# Design review: a nanobody against Paenibacillus RNA polymerase

A lone tyrosine marks this helical site on RNA polymerase from Paenibacillus, sitting among hydrophobic side chains with a run of acidic residues nearby. The target sequence may represent just one domain of the enzyme.

Target: MEWNEEVIRAQQGDQQAFTKLIHRLDMNLYRLARSILRNDEDCADAIQETIVKAYLSLAQLRQPKAFKSWIYRILINECYATLRRQERVVSTGEEISIADVHNYYERVDLLEVVDQLDQELRAAVILYYFEDIAVRDIAKLLAISPGTVKSRLYRARAILAAKLELETDGGIRYE

Starting nanobody: DVQLVESGGGLVQPGGSLRLSCAASESIFKGSTMAWYRQGPGEQRELVAVIARTGSAYYADSVKGRFTISRDNAKNMVYLLMSNLRPEDTAVYYCNRFLGDPWGQGTQVTVSS

Modelled complex:
């Protein structure tokens, strides 16, 4: 069944249609959540909250073709809400987690380097390079200007290039 | 092998209150987002309230402010406190994992005029 038709069915209350849409996005949702949050339990919680909110408000989505960016917006909001709660609790000794889905992501080493970026740079990099979302849409998703998105991507590229030059002569490809 | 037991339904006057209970097996309940649904006569089953394992709760617009979902993780129980009941709340109420199957028998709530 075509993507837009499945979204329309889900908007009409078809729970199986909604479940199929979520299944097609679960690795994308995980990847995005992981780009913002540091551990799998927080990611799972944010994703579950996102799925519930999406289900409850899907009938209000005006353009079925915007489903992916729309659910990503909900997820990003959940992830940042989680981070704000954690900032009220002093946290030390941040652990860099090993990627749990190595075989599914052929860019395991790249993701580890991306994981070292500041959160704001990580989110921009994941949305642009891994999720293939245009700068204009990233700006809307992150509630920042397109210029800020470009600045974050520029800074991220410089940091990633420097880190990858120290380990290999291959750089991060922009496509 | 699925065990979902809803209880606490009954006949109540408009404006009244009821508290529904749901006992779930550990295999259904642990780590899960749980929900209450309802199905009126000739209607499709609709979501009423959702509660995450963390305790965060969400409600359909039709019941917001009147219903309260809660959970007891130690007892694998989910509750729905229904206040200010209206005739349109008349339905069979079901508990389940959010978007889960299969379903229990449900518990009948009837709000008489």
């Amino acid at each position: 069944m075509e993507w837009n038709e499945e979204v329309i069915r889900a908007q009409q209350g078809d729970q199986q249609a909604f479940t199929k849409l979520i299944h097609r996005l679960d690795m994308n949702l995980y990847r995005l959540a992981r780009s913002i949050l540091r551990n799998d339990e927080d990611c799972a919680d944010a994703i579950q909250e996102t799925i519930v909110k999406a289900y409850l408000s899907l009938a209000q989505l005006r353009q079925p073709k915007a489903f992916k960016s729309w659910i990503y917006r909900i997820l990003i909001n959940e992830c940042y809400a989680t981070l704000r709660r954690q900032e009220r609790v002093v946290s030390t000794g941040e652990e860099i987690s090993i990627a749990d889905v190595h075989n599914y992501y052929e860019r395991v080493d790249l993701l580890e380097v991306v994981d070292q970026l500041d959160q704001e740079l990580r989110a921009a990099v994941i949305l642009y390079y891994f999720e293939d979302i245009a700068v204009r849409d990233i700006a809307k998703l992150l509630a920042i200007s397109p210029g800020t998105v470009k600045s974050r991507l520029y800074r991220a590229r410089a940091i990633l290039a420097a880190k990858l030059e120290l380990e290999t002569d291959g750089g991060i490809r922009y496509e | 092998d699925v065990q979902l037991v809803e209880s606490g339904g009954g006949l109540v006057q408009p404006g009244g209150s009821l508290r529904l209970s749901c006992a779930a097996s550990e295999s259904i309940f642990k780590g899960s987002t749980m929900a209450w649904y309802r199905q009126g006569p000739g209607e499709q089953r609709e979501l009423v309230a959702v509660i995450a394992r963390t305790g965060s709760a969400y409600y359909a617009d039709s019941v917001k402010g009147r219903f309260t979902i809660s959970r007891d993780n130690a007892k694998n129980m989910v509750y729905l406190l229904m206040s200010n009941l209206r005739p349109e709340d008349t339905a069979v109420y079901y508990c389940n994992r959010f978007l889960g199957d299969p379903w229990g028998q449900g518990t009948q709530v009837t709000v008489s005029s």

All structures and binding effects here are model predictions, and experiments might show otherwise. Numbering is sequential along each chain and follows no antibody scheme.

In the starting binder, CDR3 Phe98 rests on target Ile51, Val52 and Tyr55, and its neighbour Leu99 meets target Gln15, Phe18 and Tyr55. Framework Leu47 lies against target Tyr55 and Leu56. CDR2 reaches target Val52 and the acidic Glu41, Asp45 and Glu49, while CDR1 Thr33 hydrogen-bonds to target Gln48. This design is the initial lead, and every substitution below is made in the binder.

## Leu99 to Phe

With Leu99 to Phe, the nanobody is predicted to bind worse than the current lead. Leucine fits against target Gln15, Phe18 and Tyr55, whereas the phenylalanine candidate cannot be placed reliably. Hydrophobic character alone appears insufficient here, and the leucine stays.

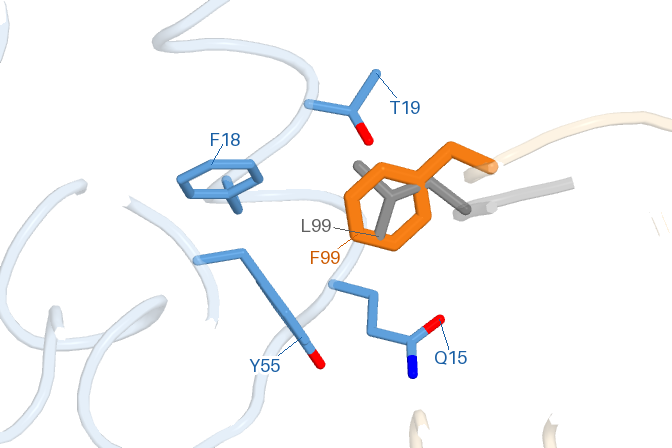
Leu99 to Phe, with the old side chain in gray, the new one in orange, and target Gln15, Phe18, Thr19 and Tyr55 in blue. Each close-up shows one of several predicted models, with close polar atoms joined by dashes; the text counts only contacts that most of the models share.

## Phe98 to Val

Predicted affinity for Phe98 to Val shows a large decline from the current lead. The ring spans target Ile51, Val52 and Tyr55, a patch that valine is probably too short to cover. No dependable bound structure emerges, and Phe98 is kept.

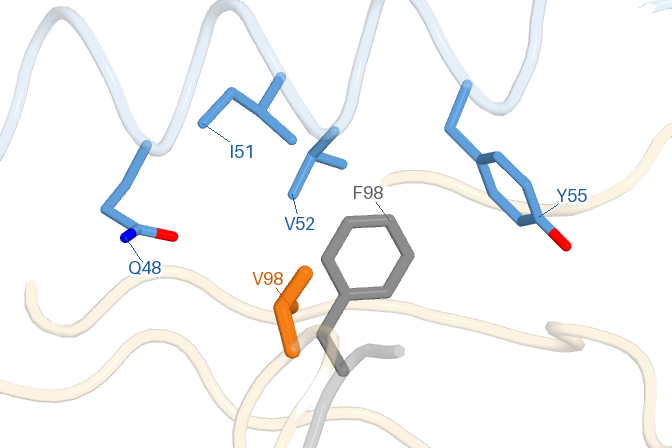
Phe98 to Val beside target Gln48, Ile51, Val52 and Tyr55.

## Thr33 to His and Leu99 to Thr

The candidate combining Thr33 to His and Leu99 to Thr is expected to bind far more loosely than the current lead. Its placement is uncertain. Histidine may disrupt the hydrogen bond to target Gln48, and threonine offers less nonpolar surface to target Phe18 and Tyr55, but the effects cannot be separated. Neither is retained.

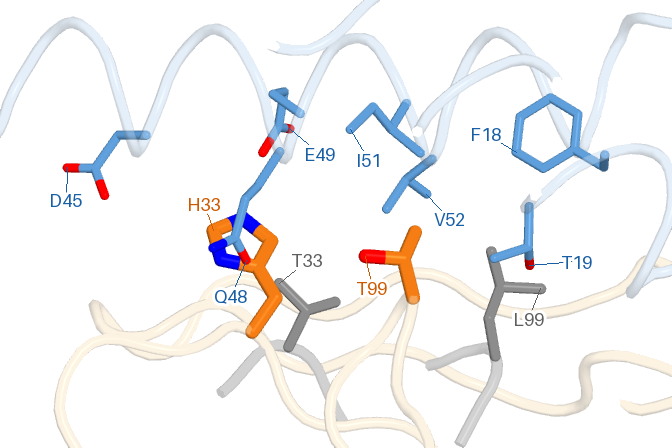
Thr33 to His and Leu99 to Thr, with target residues including Phe18, Gln48 and Val52.

## Tyr58 to Gln and Asp101 to Gly

For Tyr58 to Gln with Asp101 to Gly, computed affinity improves greatly. In CDR2, glutamine preserves the tyrosine's hydrogen bond to target Glu49 and its contacts with target Val52 and Lys53, but gives up packing against target Glu49 and Leu56. Binder Thr33 gains packing against target Gln48.

CDR3 position 101 has no stable target contact before or after. Removing a negative charge might suit this acidic site, or glycine might relax the loop, but the contacts do not explain so large a gain or assign it to either substitution. Both enter the current lead.

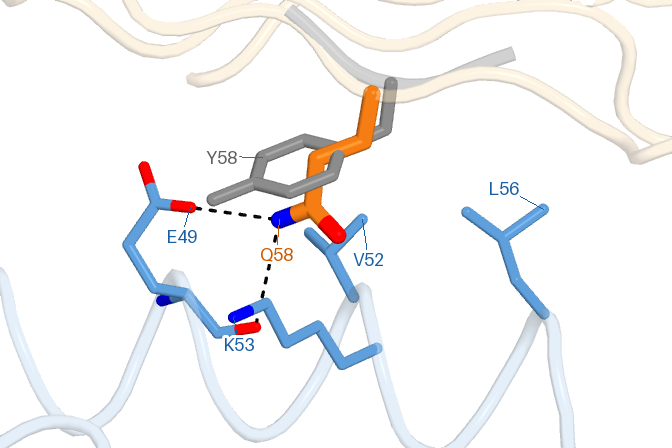
Tyr58 to Gln beside target Glu49, Val52, Lys53 and Leu56.

## Thr54 to Trp and Phe98 to Trp

When Thr54 to Trp and Phe98 to Trp go into the binder, predicted affinity falls sharply. CDR2 Thr54 only grazes target Asp45, while binder Phe98 covers the hydrophobic patch. Either bulky indole could be hard to accommodate, and there is no trustworthy pose to say which. The pair is dropped.

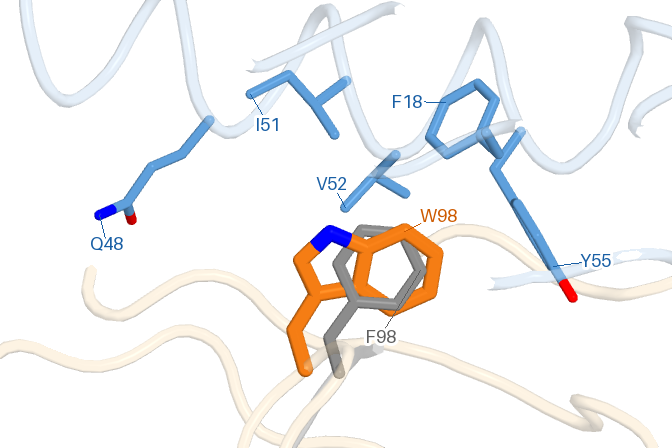
Phe98 to Trp among target Phe18, Gln48, Ile51, Val52 and Tyr55.

## Ser56 to Asp

The modelled consequence of Ser56 to Asp is weakened binding. This CDR2 serine hydrogen-bonds to target Glu49, and aspartate instead puts a negative charge beside that carboxylate. Repulsion is the likely cost, so serine remains.

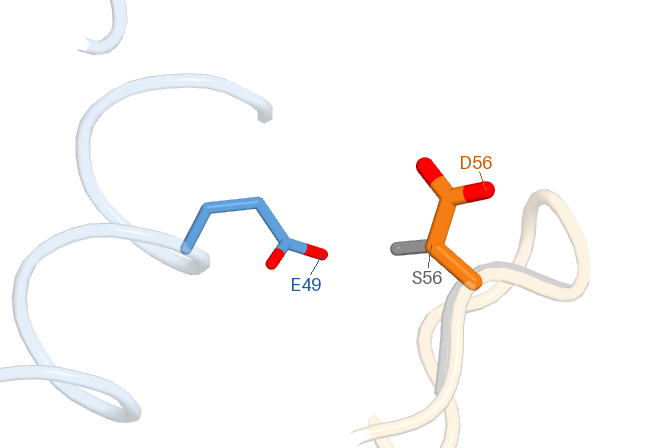
Ser56 to Asp next to target Glu49.

## Arg53 to Leu and Leu99 to Gly

With Arg53 to Leu and Leu99 to Gly, the nanobody ends up with much worse predicted binding. CDR2 Arg53 forms salt bridges with target Glu41 and Asp45, which leucine cannot make. Binder Leu99, whose backbone hydrogen-bonds to target Gln15 in the current lead, loses its whole packing side chain. Either loss could matter, though the new geometry is unresolved. The current lead stands.

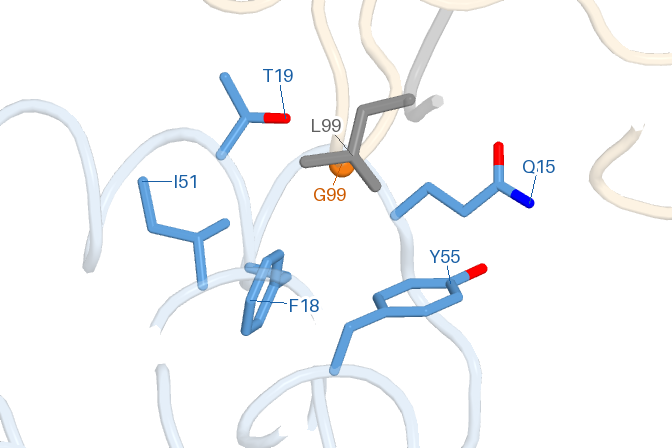
Leu99 to Gly near target Gln15, Phe18 and Tyr55.

## Thr33 to Asn and Gly100 to Gln

Computed affinity for Thr33 to Asn with Gly100 to Gln drops below that of the current lead. Threonine both hydrogen-bonds to and packs against target Gln48, while asparagine merely brushes target Gln48 and Val52. CDR3 position 100 loses its faint contact with target Gln15. The lost hydrogen bond is a plausible cause, but it is not isolated, and both substitutions are set aside.

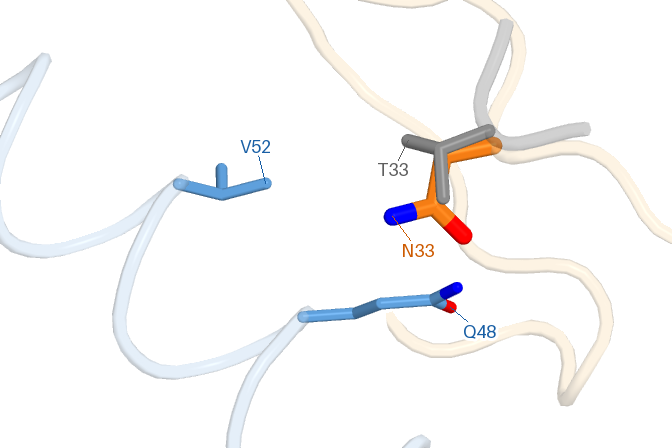
Thr33 to Asn beside target Gln48 and Val52.

## Val50 to Gln

The Val50 to Gln candidate is predicted to be a far looser binder than the current lead. This CDR2 valine makes a compact nonpolar contact with target Val52. A longer, polar side chain probably fits that space poorly, although no reliable pose confirms it. Valine is retained.

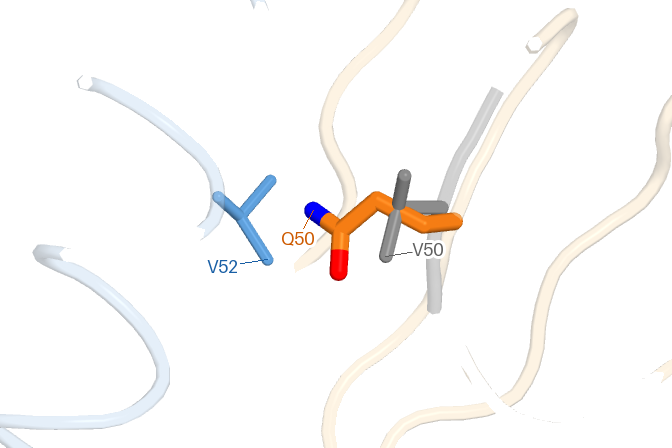
Val50 to Gln opposite target Val52.

## Tyr59 to Asn and Leu99 to Pro

For Tyr59 to Asn with Leu99 to Pro, modelled affinity declines steeply. CDR2 position 59 only skims target Leu56 in either form. Proline, which lacks a backbone NH, loses leucine's backbone hydrogen bond to target Gln15 and its packing, leaving marginal contact with target Gln15 and Thr19. Binder Gln58 gains packing against target Leu56, while binder Thr33 loses its packing against target Gln48. The contacts point toward proline without proving it responsible, and neither change is kept.

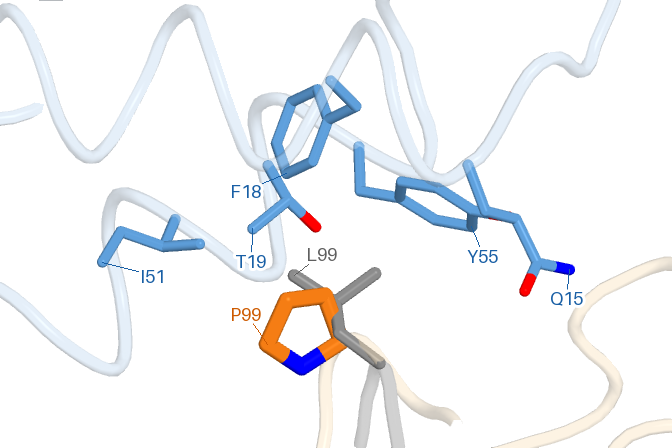
Leu99 to Pro near target Gln15, Phe18, Thr19 and Tyr55.

## Tyr59 to Lys and Leu99 to Met

Putting Tyr59 to Lys and Leu99 to Met into the binder lowers its expected affinity. Lysine, like tyrosine, scarcely reaches target Leu56. Methionine lies against target Gln15, Phe18 and Thr19, but the contact with target Tyr55 and the backbone hydrogen bond are gone. That shift may explain the decline, though lysine could contribute. The current lead is unchanged.

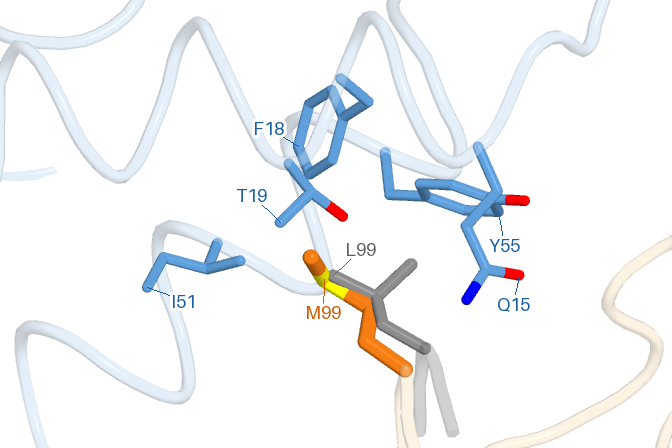
Leu99 to Met near target Gln15, Phe18, Thr19 and Tyr55.

## Val50 to Tyr

The predicted consequence of Val50 to Tyr is greatly weakened binding. The valine's contact with target Val52 gives way to a complex that cannot be modelled with confidence. Together with the glutamine result, this suggests room for only a small side chain, and valine stays.

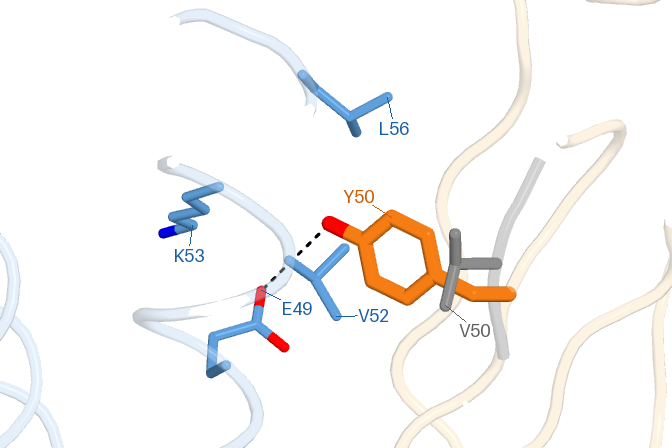
Val50 to Tyr beside target Glu49, Val52, Lys53 and Leu56.

## Ala52 to Leu

With Ala52 to Leu, the nanobody is predicted to bind better. The CDR2 alanine hardly reaches target Glu49, whereas leucine settles against target Gln48 and Glu49. It probably fills unused space along their methylene groups, a reminder that polar residues also offer nonpolar surface. Leu52 joins the current lead.

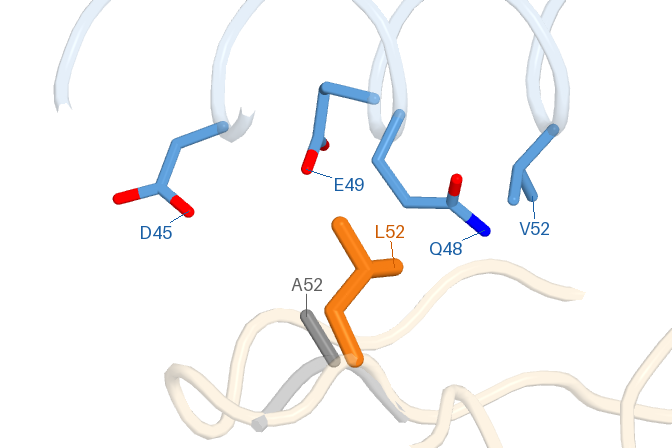
Ala52 to Leu beside target Asp45, Gln48, Glu49 and Val52.

## Leu99 to Asn

Computed affinity for Leu99 to Asn shows a decline from the current lead. Leucine's packing against target Gln15, Phe18 and Tyr55 disappears, and asparagine makes no lasting contact. Since the two are similar in size, polarity is the likely problem. Leucine is kept.

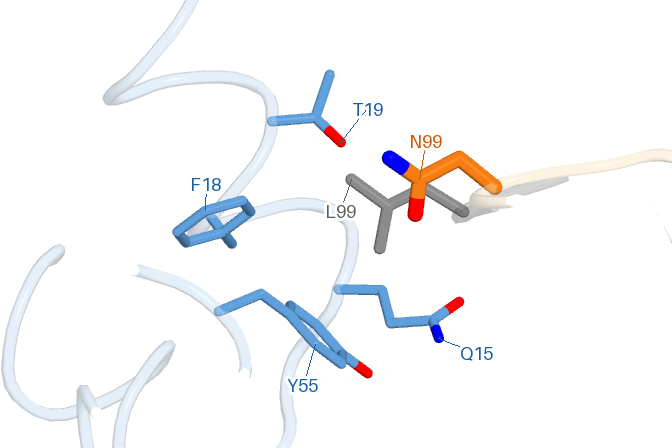
Leu99 to Asn near target Gln15, Phe18, Thr19 and Tyr55.

## Gln58 to His

The Gln58 to His candidate is expected to bind more tightly than the current lead. Histidine keeps the hydrogen bond to target Glu49 and the contacts with target Val52 and Lys53, and adds packing against target Glu49 and Leu56. Its compact polar ring seems to serve both roles. The original tyrosine makes the same contacts, however, and the two rings are never compared directly. His58 is carried forward.

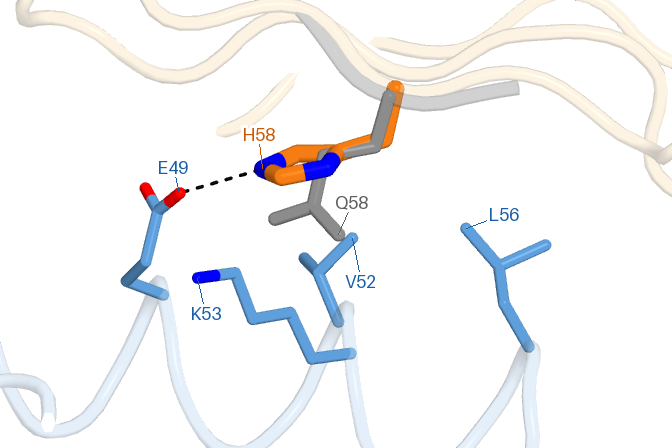
Gln58 to His beside target Glu49, Val52, Lys53 and Leu56.

## The resulting design

The best design overall carries Ala52 to Leu, Tyr58 to His and Asp101 to Gly. It is predicted to bind far better than the starting nanobody, with a confidently modelled interface.

Final nanobody: DVQLVESGGGLVQPGGSLRLSCAASESIFKGSTMAWYRQGPGEQRELVAVILRTGSAHYADSVKGRFTISRDNAKNMVYLLMSNLRPEDTAVYYCNRFLGGPWGQGTQVTVSS

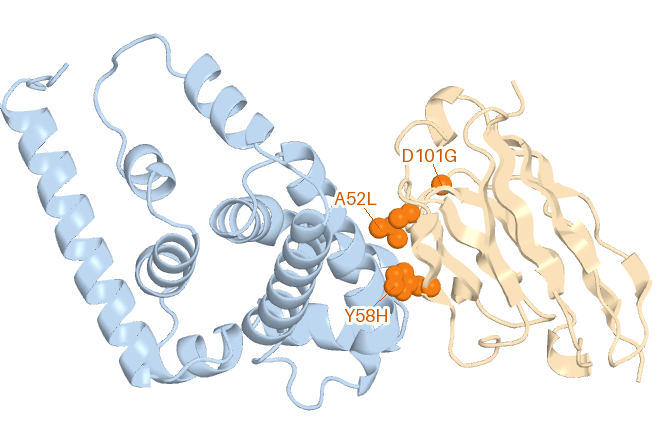
The whole final complex, with the target in pale blue, the binder in pale orange and side chains that differ from the start as orange spheres.

## What this target wants from a binder

The predictions favor closely fitted hydrophobic side chains over target Phe18, Ile51, Val52 and Tyr55. On the binder, that means phenylalanine at 98, leucine at 99 and a small valine at 50. Framework Leu47 adjoins them but is untested.

Toward the acidic side, the favored binder has Arg53 pairing with target Glu41 and Asp45, Ser56 and His58 hydrogen-bonding to target Glu49, and Thr33 to target Gln48. Leucine at binder position 52 adds useful packing. Binder Arg53, Thr33 and Gly101 are supported only by paired substitutions, so their individual worth is less certain.

The predictions argue against a negative charge beside target Glu49, larger side chains at binder position 50, shrinking binder Phe98, and exchanging binder Leu99 for an aromatic or polar residue.